# Editing a minibinder against a MobA-like NTP transferase domain

The binder covers a mostly helical surface on a MobA-like NTP transferase domain-containing protein from an unclassified Acidimicrobium. Alanines and larger nonpolar side chains lie there among charged residues, bordered by acidic loops.

Target sequence: MANPNNLAKSHVAAFVFTGGSSSRFGSNKALFEIDGMPMIEWVAVHIGAAADCDPIFVGARDNAKFSHSGVLIGKREGSGPLGALCDALDSVTAEFVLVAPCDTPYFSAESFARLLAQMDQFAAVVAVDSKKQENAHWLLSCWNADACRRHLCDLFDTGERAIHRAVAGLDVHFEPFDERELRNINSPNDLA

Starting binder, 63 residues: MREILERIIEELREIYNEALEEYRKARKEGDEEGAKFLKDILYFIARQMARLYRKLRRLEEEE

Structure prediction before any mutation:
């Protein structure tokens, strides 16, 4: 019985975006506990399982104690989510970059795996609400590093800050998920 | 082939969720050695699910 040589396997890096100059990534809510674990740890376990490696926390100076993987403070710190994505892309040699915000604890490892499964066809795969597909969840996504790094980083360098505009010209696939998986948790009332 | 792969994914999802609950309990109880072991198990199961999803997608391409 011959097995294919798996030495040419894909490599995935995982990042959790925890904050910046924008209030969008609020650091205090990341420590909110769900069933006895901080919310950011639920996200880290799910994305890390799918990536088969512990995630790196972007902009998480206060949250470093919740991860053994480390923290990325990149040169675009404080410049919003496109800057954080560019910093993640610049920091790795991995083929694929899997990202999540710190406030989506219900997006499962299986859901991240579904994003990854599409990556041999597309430059990026982005989660979208199955019932509101015009609303893409740009921070629940996977990016082909070779296809996206120079494109996104060059646009950032010219002043672009919105991911939805920066992807123009890239082959992006939108993968549908149930709204409950995509839910951002901002208070106890958001809990399923 | 599609049907069996989907069935296997369903079974792996259930096993994953059971292991995840055990991981949560180990973390709550301060059992760091148990939590580390269970995290390795979670990573293994998720790796298998990812492989199966990649196969399902390639079968869809062939249709």
């Amino acid at each position: 019985m011959a097995n294919p040589n798996n030495l040419a396997k894909s490599h995935v890096a995982a990042f959790v975006f925890t904050g910046g100059s924008s209030s969008r990534f609020g650091s205090n809510k990341a420590l909110f506990e769900i069933d006895g674990m901080p919310m950011i740890e639920w996200v880290a376990v799910h994305i890390g399982a799918a990536a088969d490696c512990d995630p790196i926390f972007v902009g998480a100076r206060d949250n470093a104690k919740f991860s053994h993987s480390g923290v990325l403070i990149g040169k675009r710190e404080g410049s919003g989510p496109l800057g954080a994505l560019c910093d993640a892309l610049d920091s790795v040699t991995a083929e694929f970059v899997l990202v999540a915000p710190c406030d989506t604890p219900y997006f499962s490892a299986e859901s991240f795996a579904r994003l990854l499964a599409q990556m041999d066809q597309f430059a990026a795969v982005v989660a979208v609400d199955s019932k509101k597909q015009e609303n893409a969840h740009w921070l629940l996504s996977c990016w082909n590093a070779d296809a996206c790094r120079r494109h996104l980083c060059d646009l950032f360098d010219t002043g672009e800050r919105a991911i939805h505009r920066a992807v123009a010209g890239l082959d992006v696939h939108f993968e549908p998920f149930d709204e409950r998986e995509l839910r951002n948790i901002n208070s106890p009332n958001d809990l399923a | 082939m599609r049907e069996i792969l989907e069935r296997i994914i369903e079974e792996l999802r259930e096993i994953y969720n059971e292991a995840l609950e055990e991981y949560r309990k180990a973390r709550k109880e301060g059992d760091e050695e148990g939590a580390k072991f269970l995290k390795d198990i979670l990573y293994f199961i998720a790796r298998q699910m990812a492989r199966l999803y990649r196969k399902l997608r390639r079968l869809e391409e062939e249709e």

All structures and binding effects here are computed, and experiments could show otherwise. Each variant edits the parent, the best design so far. Binder helix 1 runs across target M37, W42 and H46, while helix 2 stretches from target D54 to Q121.

## 1. L20I+R57H

Binder L20 rests on target W42 and H46. Binder R57 touches target Q118, hydrogen-bonds to the A117 backbone and pairs with D120. The predicted outcome for engagement is a large loss. I20 keeps the same partners, while H57 makes only packing contacts. Losing the polar links may matter, though the branched isoleucine could also contribute.

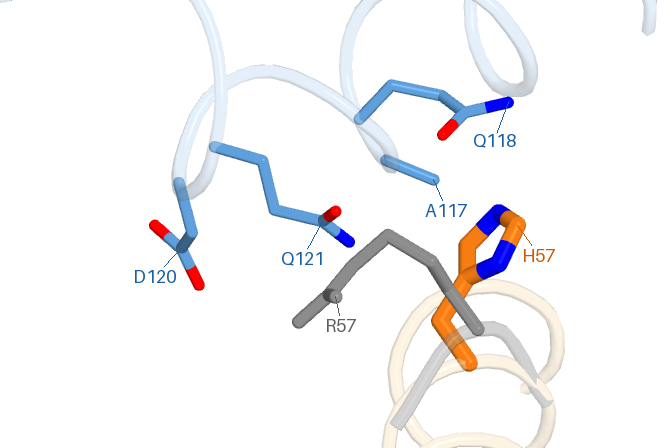
R57H near target A117, Q118 and D120, with the old side chain gray, the new one orange and target residues blue. The close-ups each come from a single predicted structure, whose polar contacts are dashed; the discussion ignores those that don't recur across predictions.

## 2. Y43F+R57F

Y43, on helix 2, covers target G48, A49, D52 and C53 and hydrogen-bonds to D54; R57 pairs with target D120. Bearing these edits, the binder is predicted to bind far less strongly. No reliable placement emerges, so contacts cannot explain the drop.

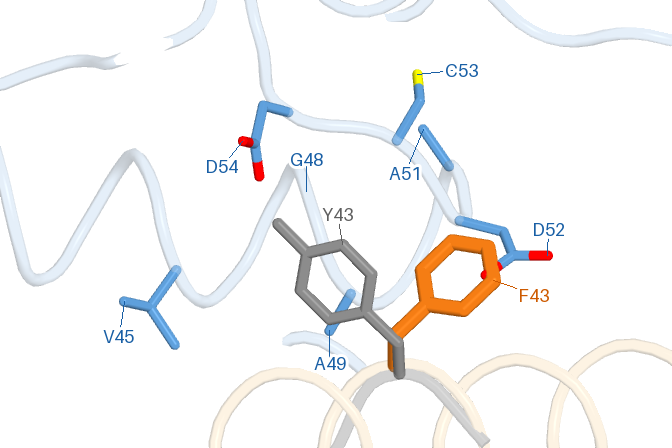
Y43F overlaid on the parent's pose, near target G48, A49 and D54.

## 3. R13M+Y43F

R13, on helix 1, forms a salt bridge with target E110, and the Y43 hydroxyl reaches target D54. Put simply, the modelled binder sticks much less tightly. Both new side chains keep their packing but shed their polar bonds, a plausible cost that cannot be assigned to either alone.

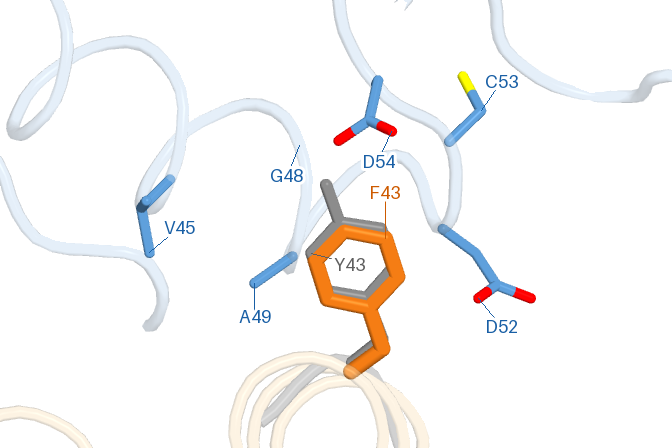
Y43F beside target G48, A49, D52, C53 and D54.

## 4. R13S+R57L

These arginines pair with target E110 and D120, respectively. In silico, affinity declines sharply relative to the parent. The binding geometry is uncertain, so weaker attraction to the acidic surface is only a guess.

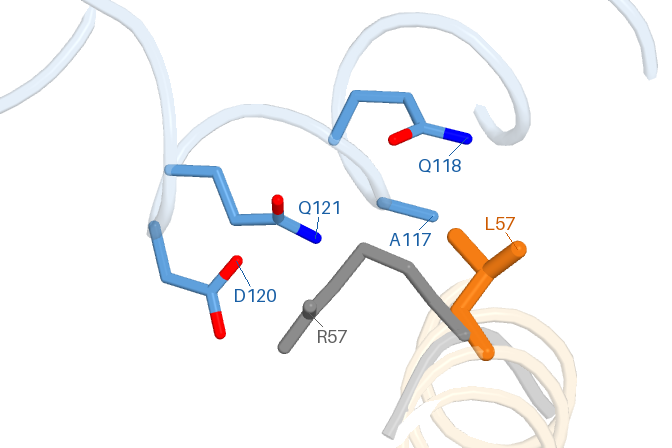
R57L overlaid on the parent's pose, near target A117, Q118 and D120.

## 5. Y23E+E61Q

Y23, on helix 1, lies against target M37 and V45 and hydrogen-bonds to E41. E61, late in helix 2, bonds to target Q121. Predicted binding goes down steeply. There is no dependable structure to inspect, but a glutamate facing target E41 could be repelled.

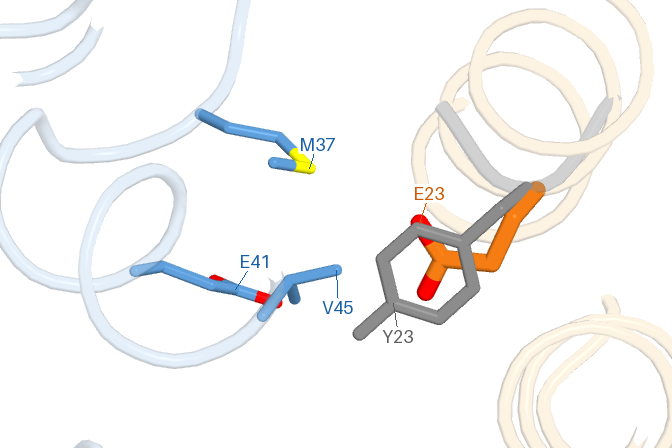
Y23E overlaid on the parent's pose, near target M37, E41 and V45.

## 6. R24Y+A50L

R24, on helix 1, touches target D35, M37 and W42 and bonds to the D35 backbone. A50, on helix 2, only grazes target A113. The variant's predicted grip tightens greatly, and it becomes the parent.

L50 now reaches target A113, L116 and A117. Y24 stays on M37 and W42, while binder K28 takes over the backbone bond. Leucine filling a nonpolar gap is a likely explanation, although the edits are not tested separately.

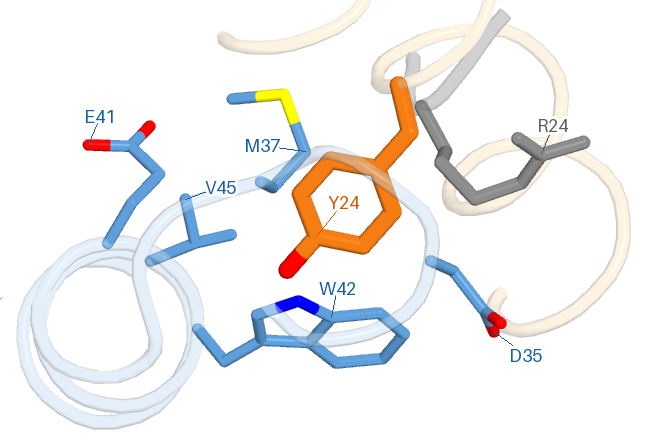
R24Y beside target D35, M37 and W42.

## 7. L20F+Y43F

In this parent, L20 only brushes target V45 and H46, and Y43 still bonds to target D54. The computed outcome for engagement is an improvement, and both edits carry forward.

F20 spreads across target M37, W42, V45 and H46, and binder Y16 gains a hydrogen bond to H46, though binder K28 loses its bond. F43 keeps the ring's packing. The broader coverage by F20 may drive the gain. Y43F, present in two earlier losses, is evidently tolerable here.

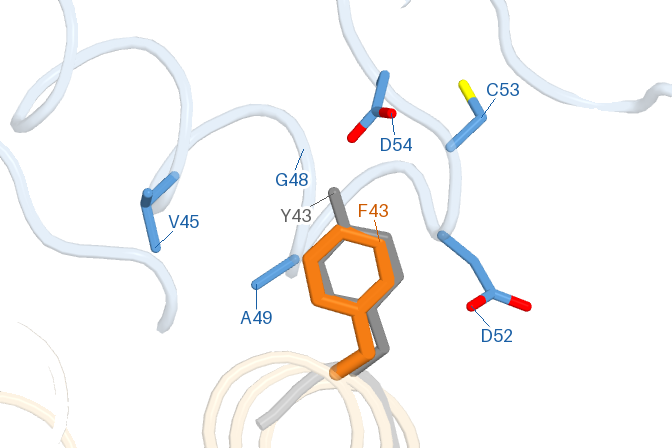
Y43F with target V45, G48, A49 and D54.

## 8. F20Y+L50H

F20 covers the patch around target W42, and L50 sits on target A113, L116 and A117. With these edits, the binder is expected to bind much less strongly. Y20 loses target M37, and H50 loses target A113. Both edits bring polar groups to largely nonpolar sites, where shedding water is probably costly.

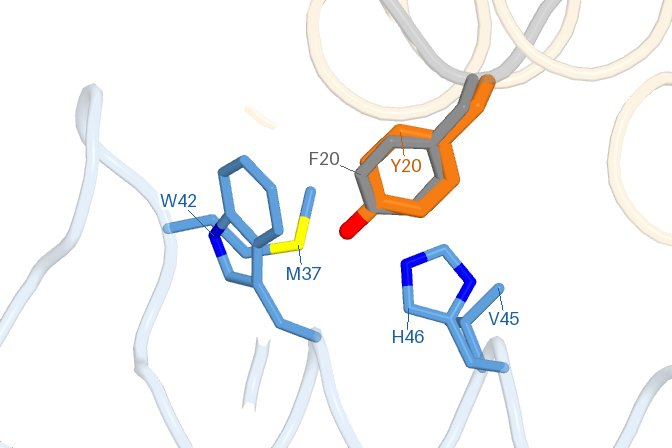
F20Y beside target M37, W42, V45 and H46.

## 9. Y23F+L50W

Y23 hydrogen-bonds to target E41, while L50 occupies the patch by target A113. Simply put, the pair makes the modelled binder stick less tightly. F23 keeps its packing without the bond. W50 trades target A113 for V12, and binder R54 leaves target A117. The missing hydroxyl, an oversized ring or both could be responsible.

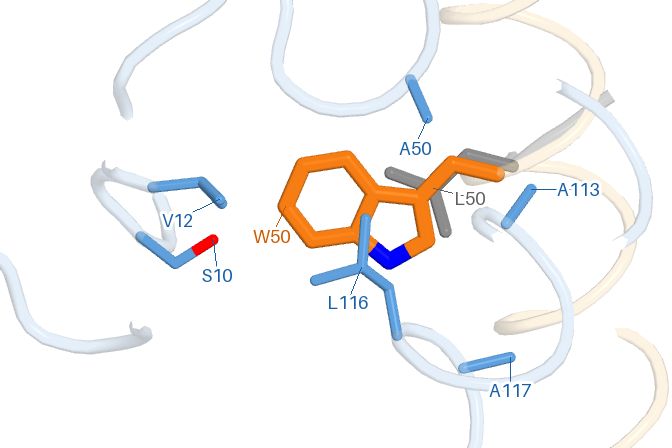
L50W among target V12, A113, L116 and A117.

## 10. F43V+R57D

F43 lies over target G48, A49, D52 and C53, and R57 pairs with target D120. Computed affinity falls far below the parent's. The complex is too uncertain to read, but valine may be too short for this site, and aspartate may repel D120.

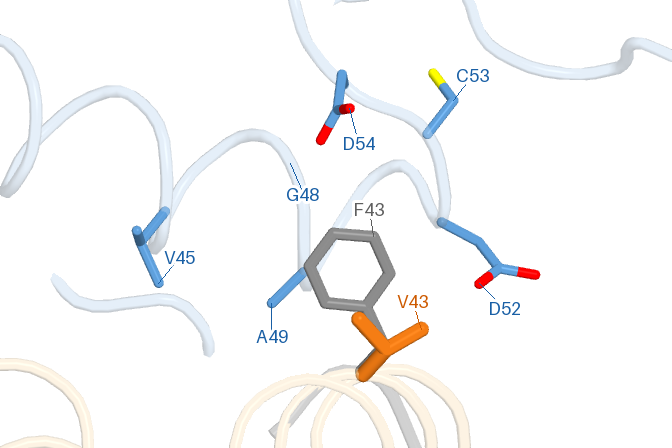
F43V overlaid on the parent's pose, near target G48, A49, D52 and C53.

## 11. Y24V+E61R

Y24 now touches target D35 and M37, while E61 sits near the like-charged target D120. Predicted binding goes up, making this variant the parent.

R61 forms a salt bridge with target D120 and touches Q121, and V24 adds target W42. Binder R57 gives up its bonds to target D120 and A117 and pairs with E175, close to the target's positive R114. Turning repulsion into attraction plausibly helps, but valine's fit may matter as much.

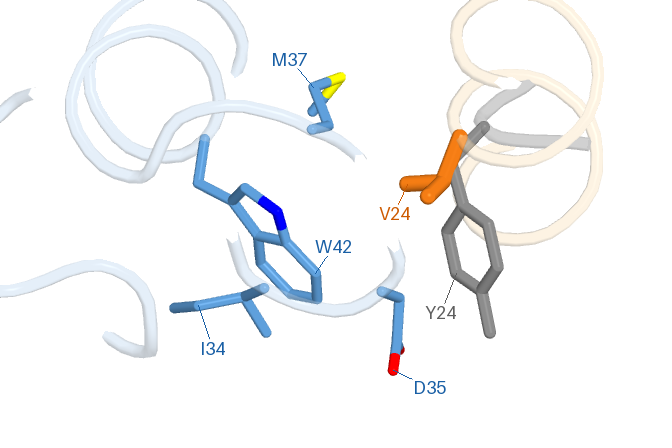
Y24V beside target I34, D35, M37 and W42.

## 12. V24M+R57F

V24 contacts target D35, M37 and W42; R57 pairs with target E175 near R114. The modelled grip neither tightens nor loosens appreciably, so the parent stays. M24 keeps the same partners, and F57 rests on target A117 and Q118. New packing and relief from repulsion may offset the lost salt bridge.

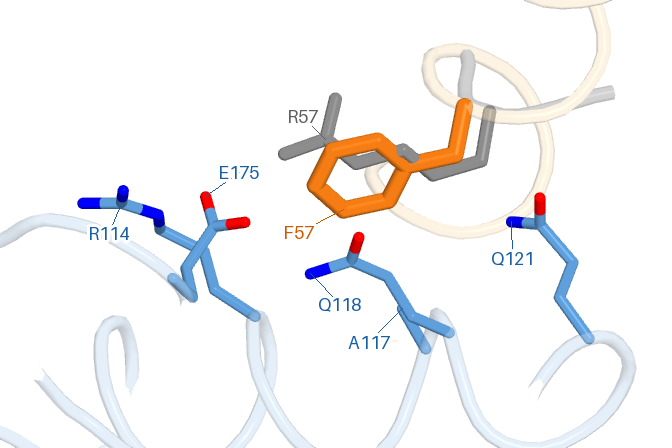
R57F near target R114, A117, Q118 and E175.

## 13. R54K+R61N

R54, on helix 2, leans on target A117, and R61 pairs with target D120. The predicted outcome is essentially no change, and neither edit is kept. K54 holds the same contact, while N61 merely skims target Q121. This suggests that removing the glutamate at position 61 may matter more than adding a salt bridge.

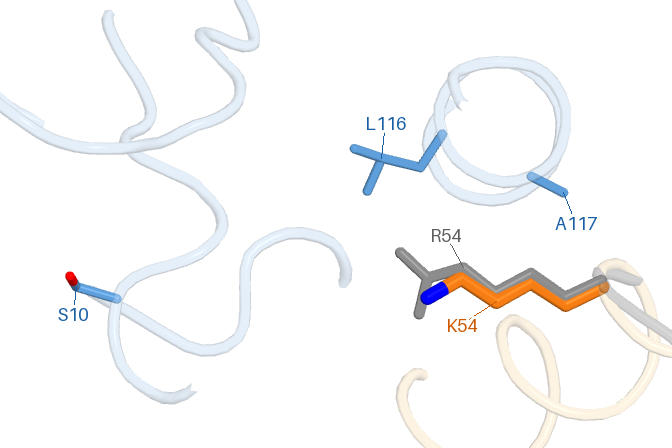
R54K near target S10, L116 and A117.

## 14. R13A+R58A

R13 pairs with target E110, whereas R58, on helix 2, has no lasting target contact. Bearing both alanines, the binder has about the same predicted strength, and the parent stands. A13 hardly reaches E110, while binder Y16 and R57 pick up target A49 and A117, respectively. The salt bridge appears dispensable in this parent.

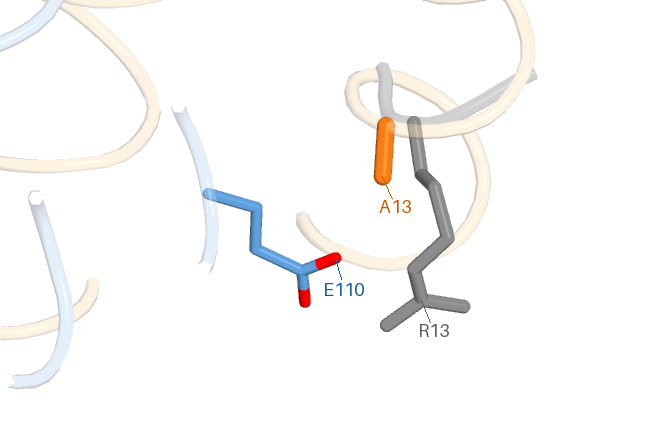
R13A beside target E110.

## 15. V24E+F43V

V24 sits against target D35, M37 and W42, and F43 covers the stretch around target G48. In short, the pair is predicted to make the binder stick far less tightly. No trustworthy arrangement results. Both variants containing F43V fare poorly, hinting that the ring matters, though E24 could also repel target D35.

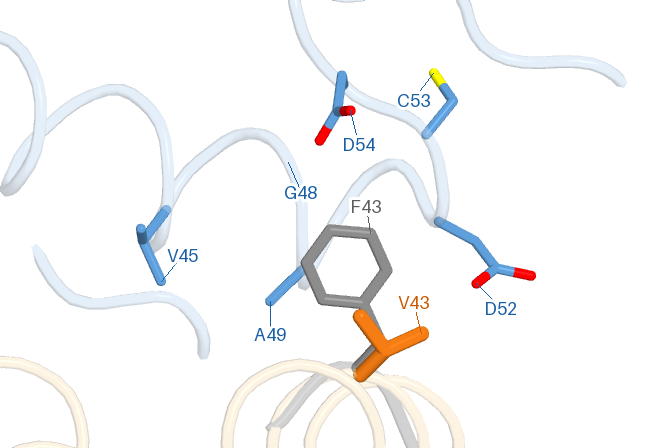
F43V overlaid on the parent's pose, beside target G48, A49, D52 and C53.

## 16. F43Y+M49I

F43 lies on target G48, A49, D52 and C53, and M49, also on helix 2, touches target E110. In silico, affinity is on par with the parent, which is retained. Y43 restores the hydrogen bond to target D54, and I49 keeps the E110 contact. The hydroxyl seems to add little, perhaps because water competes for it.

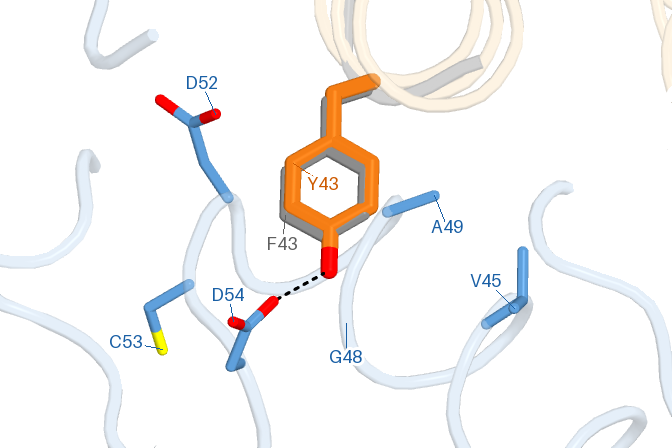
F43Y beside target G48, A49, D52 and D54.

## The best design and what the target favors

Variant 11 is the best overall. It carries L20F+R24V+Y43F+A50L+E61R, has a confidently modelled interface and is predicted to bind far better than the start.

Final sequence: MREILERIIEELREIYNEAFEEYVKARKEGDEEGAKFLKDILFFIARQMLRLYRKLRRLEREE

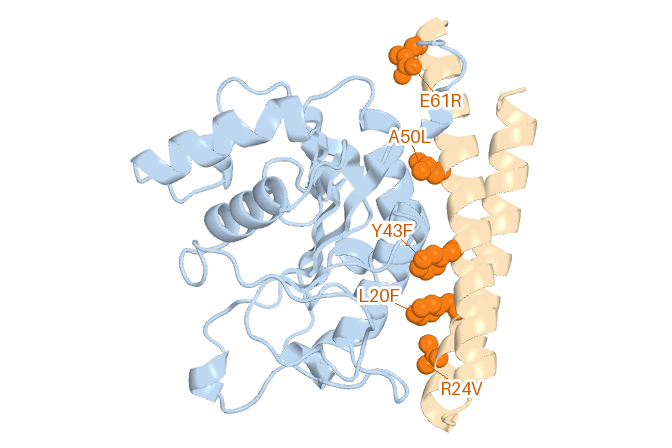
The final complex, with the target pale blue, the binder pale orange and side chains that differ from the start as orange spheres.

The predictions favor well-fitted nonpolar contacts, though paired edits leave each position's role an inference. The interface appears to rest on phenylalanine at binder position 20 by target W42, leucine at 50 by target A113 and L116, and phenylalanine or tyrosine at 43 over target G48 and A49. Tyrosine suits position 23, where it reaches target E41, and valine or methionine suits 24.

With this core in place, the binder's salt bridges at 13, 57 and 61 each seem replaceable. The predictions argue against polar rings at 20 and 50, tryptophan at 50, a small side chain at 43, and acidic residues at 23, 24, 57 or 61, which face the target's own carboxylates.